Client: Which surface of the target does the binder cover?

Consultant: An exposed β-strand, the neighboring helix and adjoining loops of an ExbD/TolR family protein from Phascolarctobacterium. Every structure and outcome here is computed from models of the interface, not measured.

Client: The target sequence is: MAQNSETVSKSNFAVTVKKDGVLYLEDNKIEMKQLVANAAAESKRDAAFSVIIRADGEANYKTVIKLMDELKGAGVTRFGLATDLGDGK

The starting 80-residue minibinder is: NKIKLFMSKQIGDYLYYMFQVDDKIFAAILDLNTGESSEPKEANVDPDDVTMKELIREFLRILGLEELLDDYFEFDVEFN

Co-folded model of the target and the binder:
């Protein structure tokens, strides 16, 4: 696979937090432990690595903070946080 | 003592921001032209039992920005 050196790794992960606390990395369900491991690997490889968190409006703030705290421990220090408010009210 | 999740959203020349100290959440406004920040206002929420939607609504309410409520709300977040 040296011939695939032009594959550009993403500079960020998109993580979704559902209202029940279930996590997705991109479109795939993932457990916190594996997400943290993936983020740690990317943070070591790319100092500009960041995480975009997409939170359900019904997700608890505490759950979102816990996620960010875990990712900080893996080396992620910058996040985007987008919250889907549903019907906007 | 928990420090400081700094969530922010820039709209024009103002940075609307929110931070947590211990079990309290505060919001304030930074004028990016002057560097002056408003006096922080405490959000009427329990950080251990608030949804993201409720937090964002309270944030907008205490800053007088309810008209900015939308289907989507984005923050930049930095840890210090």
């Amino acid at each position: 696979m040296a011939q695939n050196s032009e594959t550009v790794s993403k500079s960020n992960f998109a993580v979704t937090v559902k209202k029940d606390g279930v996590l997705y990395l991109e479109d795939n369900k993932i457990e916190m432990k594996q997400l943290v491991a993936n983020a740690a690997a990317e943070s070591k490889r790319d100092a500009a690595f960041s995480v975009i968190i997409r939170a359900d409006g019904e997700a608890n703030y505490k759950t979102v903070i816990k996620l960010m705290d875990e990712l900080k421990g893996a080396g992620v220090t910058r996040f985007g946080l987008a919250t889907d408010l549903g019907d906007g009210k | 003592n928990k420090i400081k999740l700094f969530m922010s959203k820039q709209i024009g020349d103002y940075l609307y921001y929110m931070f947590q100290v211990d079990d309290k959440i505060f919001a304030a406004i930074l004028d990016l032209n002057t560097g002056e920040s408003s006096e922080p206002k405490e959000a009427n929420v329990d950080p251990d039992d608030v949804t993201m939607k409720e937090l964002i609504r309270e944030f907008l309410r205490i800053l007088g920005l309810e008209e900015l409520l939308d289907d989507y709300f984005e923050f930049d977040v930095e840890f210090n």

How do they meet?

Consultant: The binder's fourth strand pairs with target F79 to T83, while its helix and nearby residues surround target Y61.

Client: Each candidate mutates the best design so far. What about the binder loop mutations E67→D and D71→K?

Consultant: They are predicted to leave stability about the same. Position 67 makes no lasting contact either way. K71 keeps the backbone hydrogen bond to target L85 and adds a salt bridge to D84, without evident benefit.

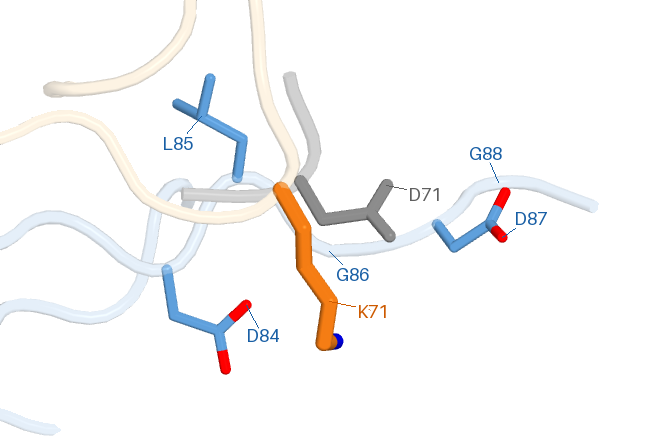
D71→K near target D84 to G88, with the old side chain gray, the new orange and the target blue. Each close-up shows one of several predicted models, with close polar atoms joined by dashes; the discussion ignores those that don't recur across predictions.

Client: And L55→N in the helix, with F75→Y in the fourth strand?

Consultant: These are predicted to destabilize the complex severely. No reliable binding arrangement emerges. L55 lay against target Y61 and F75 against target L81, so adding polar groups may spoil either hydrophobic contact.

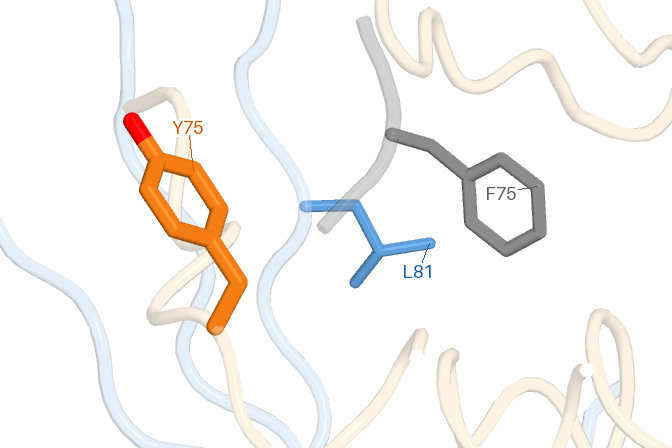
F75→Y beside target L81, overlaid on the earlier pose.

Client: What about T51→V and D71→Q, both in loops?

Consultant: Again, strong destabilization is predicted, and the binder's placement becomes uncertain. T51 touched target E58, and D71 bonded to target L85 through its backbone. Those contacts don't explain the loss.

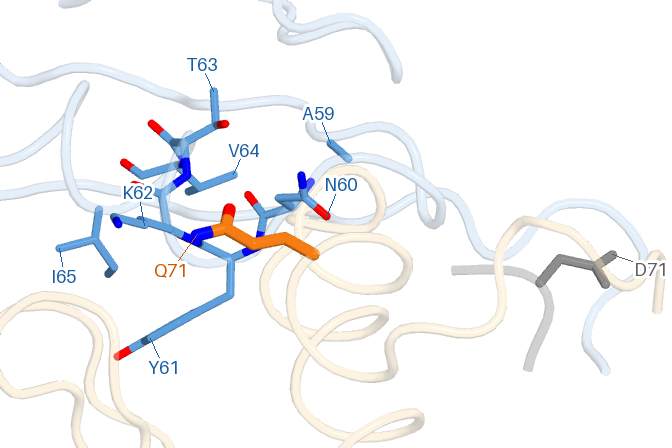
D71→Q overlaid on the earlier pose, with target A59 to I65.

Client: How do K53→N and L55→F fare in the helix?

Consultant: Predicted stability hardly moves. N53 loses the salt bridge to target E58 but keeps the backbone bond to G57. F55 covers target Y61 as leucine did, while binder L5 and Q20 lose their packing there.

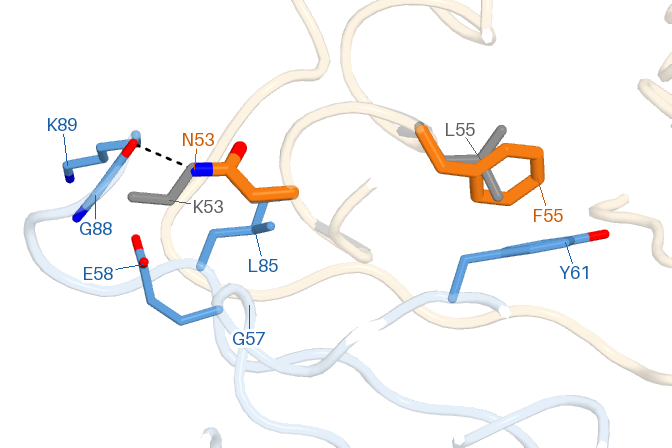
K53→N and L55→F with target G57, E58, Y61 and L85.

Client: Q20→E and F26→Y, in the second and third strands?

Consultant: The complex is predicted to be about as stable. E20 keeps the hydrogen bond to target Y61, trading packing against it for a salt bridge to K62. Position 26 stays off the interface.

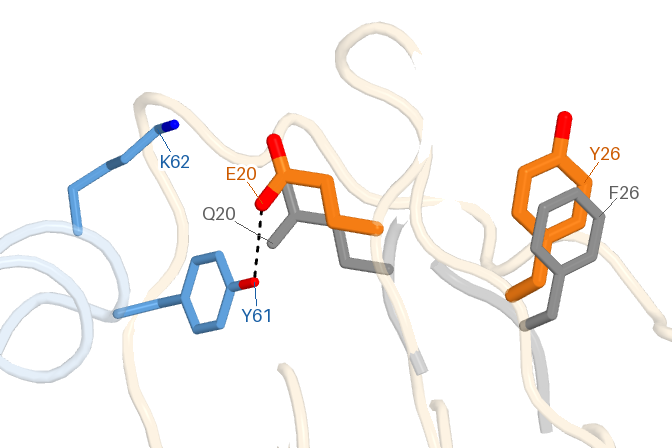
Q20→E and F26→Y with target Y61 and K62.

Client: What of the loop mutations D48→E and L69→F?

Consultant: No real change is predicted. E48 preserves the salt bridge to target K62. Where leucine grazed target L85, F69 rests against L85, G88 and K89, but binder Y72 loses target D84.

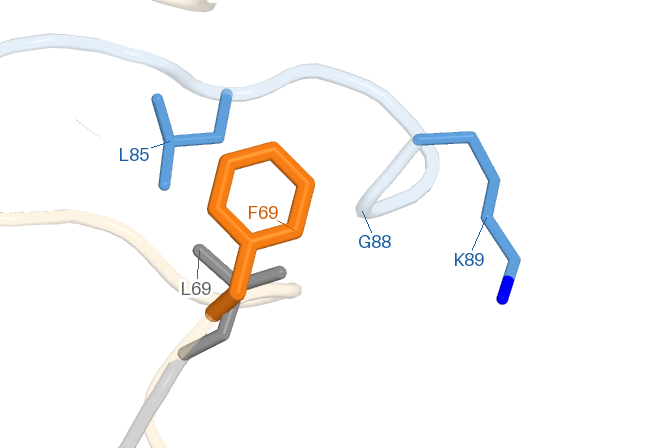
L69→F beside target L85, G88 and K89.

Client: And I25→L with F73→H, in the third and fourth strands?

Consultant: This pair is predicted to stabilize the complex, and becomes the best design so far. L25 still touches target Y61. H73 keeps the backbone bond to target T83 and newly lies against L85, although binder F75 loses its packing with target L81. The added contact may help, but neither mutation is tested alone.

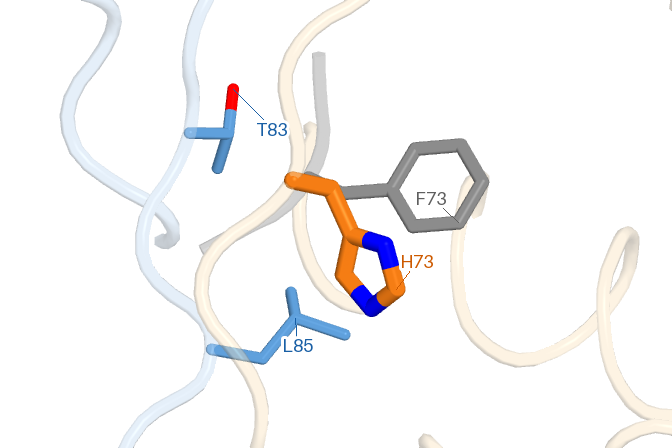
F73→H beside target T83 and L85.

Client: From that design, what do L55→S and D71→S do?

Consultant: They are predicted to destabilize the complex. S71 retains the backbone bond to target L85, but S55 hardly reaches target Y61. Since phenylalanine is tolerated at 55 and the asparagine candidate fares badly, Y61 probably needs a sizable hydrophobic neighbor.

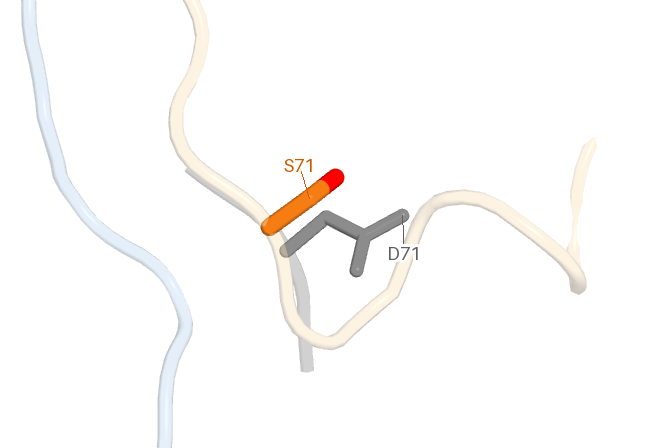
D71→S, with no target residue near enough to draw.

Client: M52→Q in the helix, with L69→E?

Consultant: Stability is predicted to hold level. Q52 keeps the backbone bonds to target G57 and A59. It gives up methionine's packing with Y61 and L81 but touches A55 and hydrogen-bonds to T83, perhaps in compensation. E69 loses leucine's faint contact with target L85.

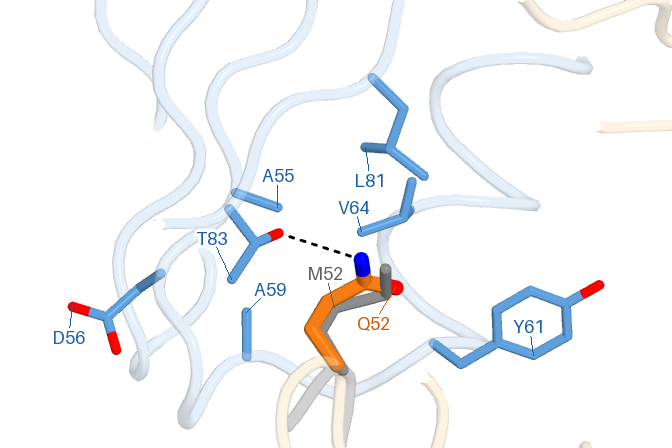
M52→Q among target A55, Y61, V64, L81 and T83.

Client: What about R57→E in the helix, with D71→G?

Consultant: Together they are predicted to stabilize the complex, so both carry forward in the best design so far. E57 only skims target L85, as arginine did. G71 bonds to the backbones of target L85 and now G86, while binder T51 and K53 gain hydrogen bonds to the backbones of target G57 and L85, respectively. Glycine's flexibility may let the loop settle, though E57 could contribute.

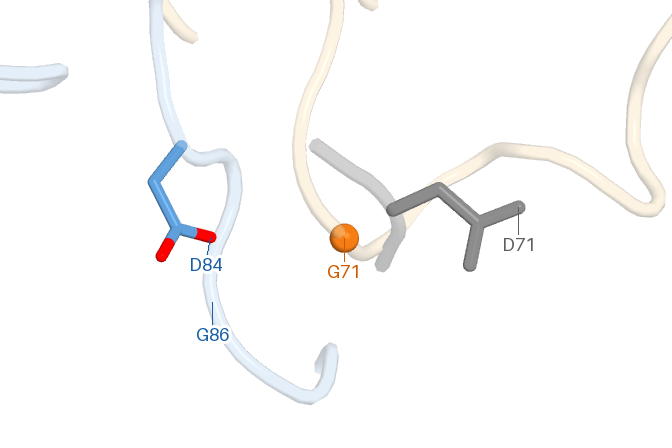
D71→G near target D84 and G86.

Client: Next, L5→Y in the first strand and Y72→K in the fourth?

Consultant: A large loss of stability is predicted. Y5 leaves target M68 for I65 and Y61, hydrogen-bonding to the latter, and binder F79 loses target I65. K72 in the binder gives up tyrosine's packing with target A82 and D84. Either mutation could be responsible.

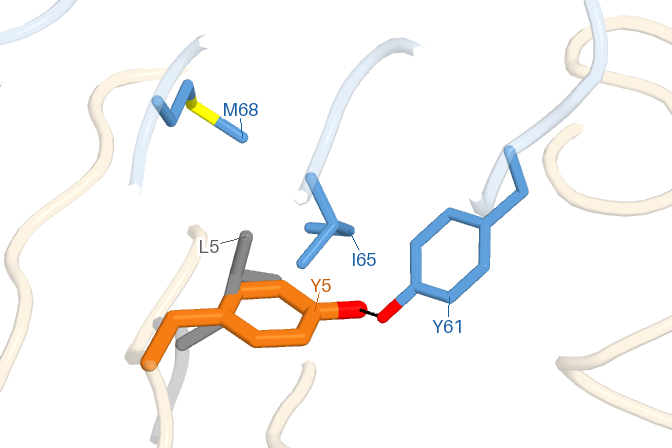
L5→Y with target Y61, I65 and M68.

Client: And the loop mutations T51→S and D70→T?

Consultant: They come out neutral in the predictions. S51 keeps threonine's hydrogen bond to target G57 and contact with E58, suggesting its methyl group is dispensable. T70 touches target D87 as aspartate did.

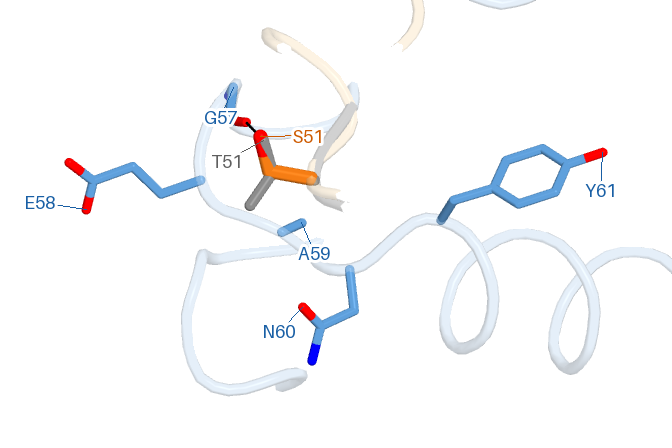
T51→S beside target G57 to Y61.

Client: What does Q20→E do alongside F79→V, in the fourth strand?

Consultant: That combination is predicted to destabilize the complex. Binder F79 spanned target I65, M68, D69, K72 and F79; valine packs only with M68, though its backbone bonds to K72. E20 keeps its hydrogen bond to target Y61 but loses the packing. Since Q20→E is tolerated in an earlier candidate, the missing ring is the likelier cause.

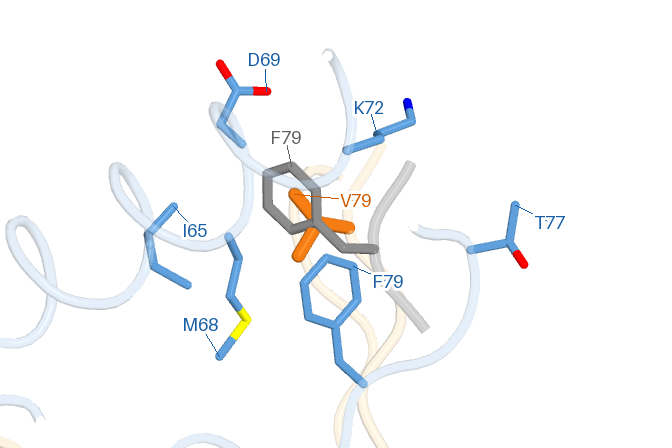
F79→V with target I65, M68, D69, K72 and F79.

Client: How about L5→Y with Y72→P?

Consultant: The complex is predicted to be far less stable. Y5 swaps target M68 for I65. P72 loses tyrosine's packing with target A82 and D84, and binder G71 loses both backbone bonds, plausibly because proline distorts the strand.

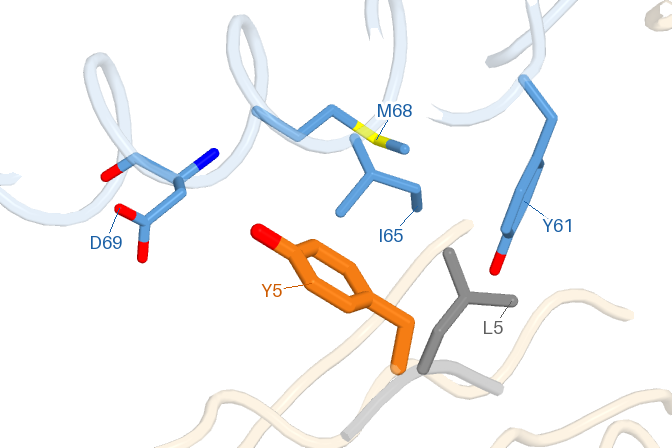
L5→Y with target Y61, I65, M68 and D69.

Client: And L5→Y with H73→Y?

Consultant: Marked destabilization is predicted here too. Y73 retains histidine's contacts with target T83 and L85. Y5 leaves target M68, touching I65 and hydrogen-bonding to D69. In all three Y5 candidates binder F79 loses target I65, so the larger side chain probably crowds this patch.

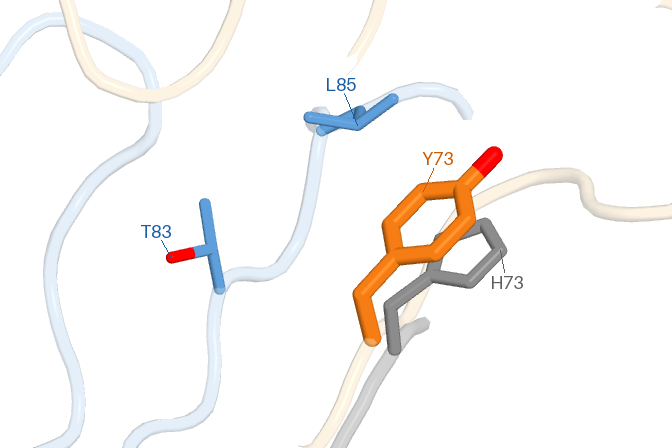
H73→Y beside target T83 and L85.

Client: I56→V in the helix, with F79→Y?

Consultant: These are predicted neither to stabilize nor to destabilize the complex. V56 loses target T83 but keeps L85. Y79 preserves the ring's packing, supporting the case for an aromatic here, and gains a hydrogen bond to target D69 while losing the backbone bond to T77.

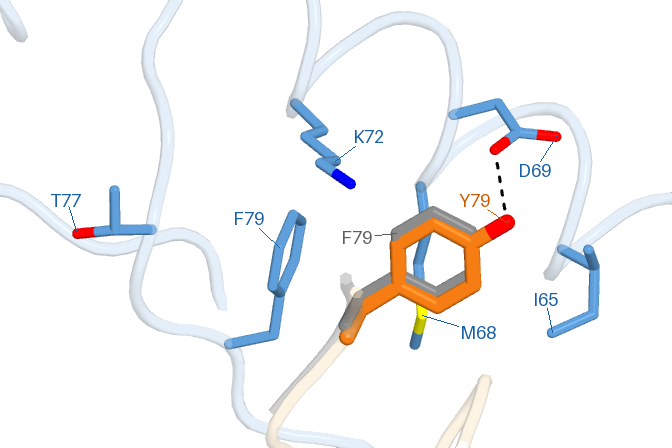
F79→Y with target I65, M68, D69, K72 and F79.

Client: What about L69→Y and F75→Y?

Consultant: They are predicted to destabilize the complex greatly. Y69 replaces leucine's glancing contacts with hydrogen bonds to the backbones of target G86 and G88. Y75 loses the backbone bond to target L81 and lies against T83, suggesting disturbed strand pairing. Both Y75 candidates fare badly, though neither isolates it.

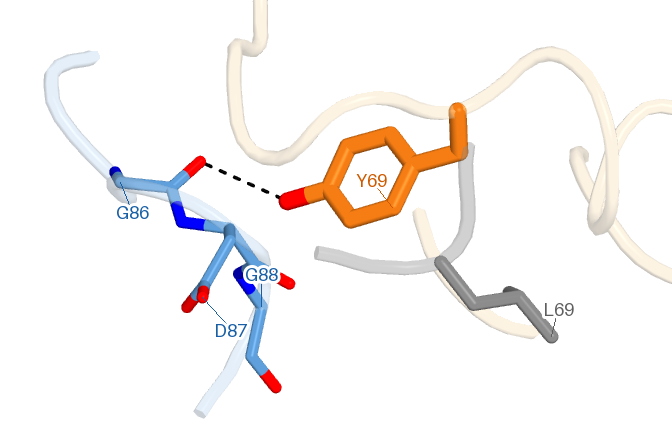
L69→Y near target G86, D87 and G88, with the old binder overlaid on the new pose.

Client: Which design comes out best overall?

Consultant: The one carrying I25→L, R57→E, D71→G and F73→H, predicted to form a more stable complex than the start: NKIKLFMSKQIGDYLYYMFQVDDKLFAAILDLNTGESSEPKEANVDPDDVTMKELIEEFLRILGLEELLDGYHEFDVEFN

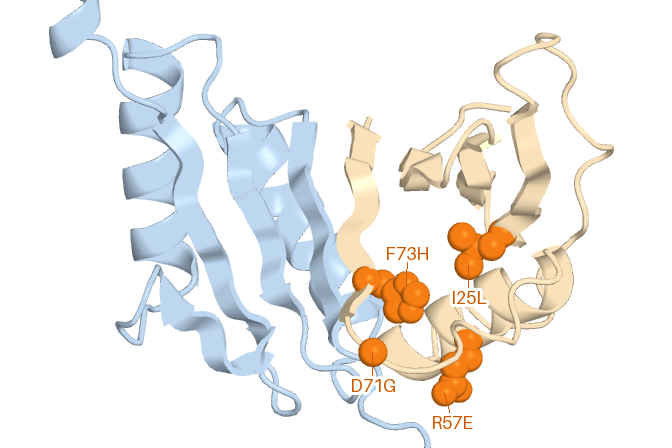
The final complex, target pale blue and binder pale orange, with changed side chains as orange spheres.

Client: So what does this target want from a binder?

Consultant: The predictions favor unbroken backbone pairing from binder 71 to 79 along the target's exposed strand, with glycine at 71, tyrosine at 72, histidine at 73 and phenylalanine at 75. Binder 50 to 53 anchor the other side through backbone bonds to target G57, A59 and Y61. Target Y61 suits hydrophobic neighbors, such as leucine at binder 25 and leucine or phenylalanine at 55. The patch around target I65 and M68 suits an aromatic at binder 79 beside leucine at 5.

Although mutations always come in pairs, the predictions argue against tyrosine at 5 or 75, small polar residues at 55, valine at 79, and proline or lysine at 72. Added salt bridges bring no evident gain.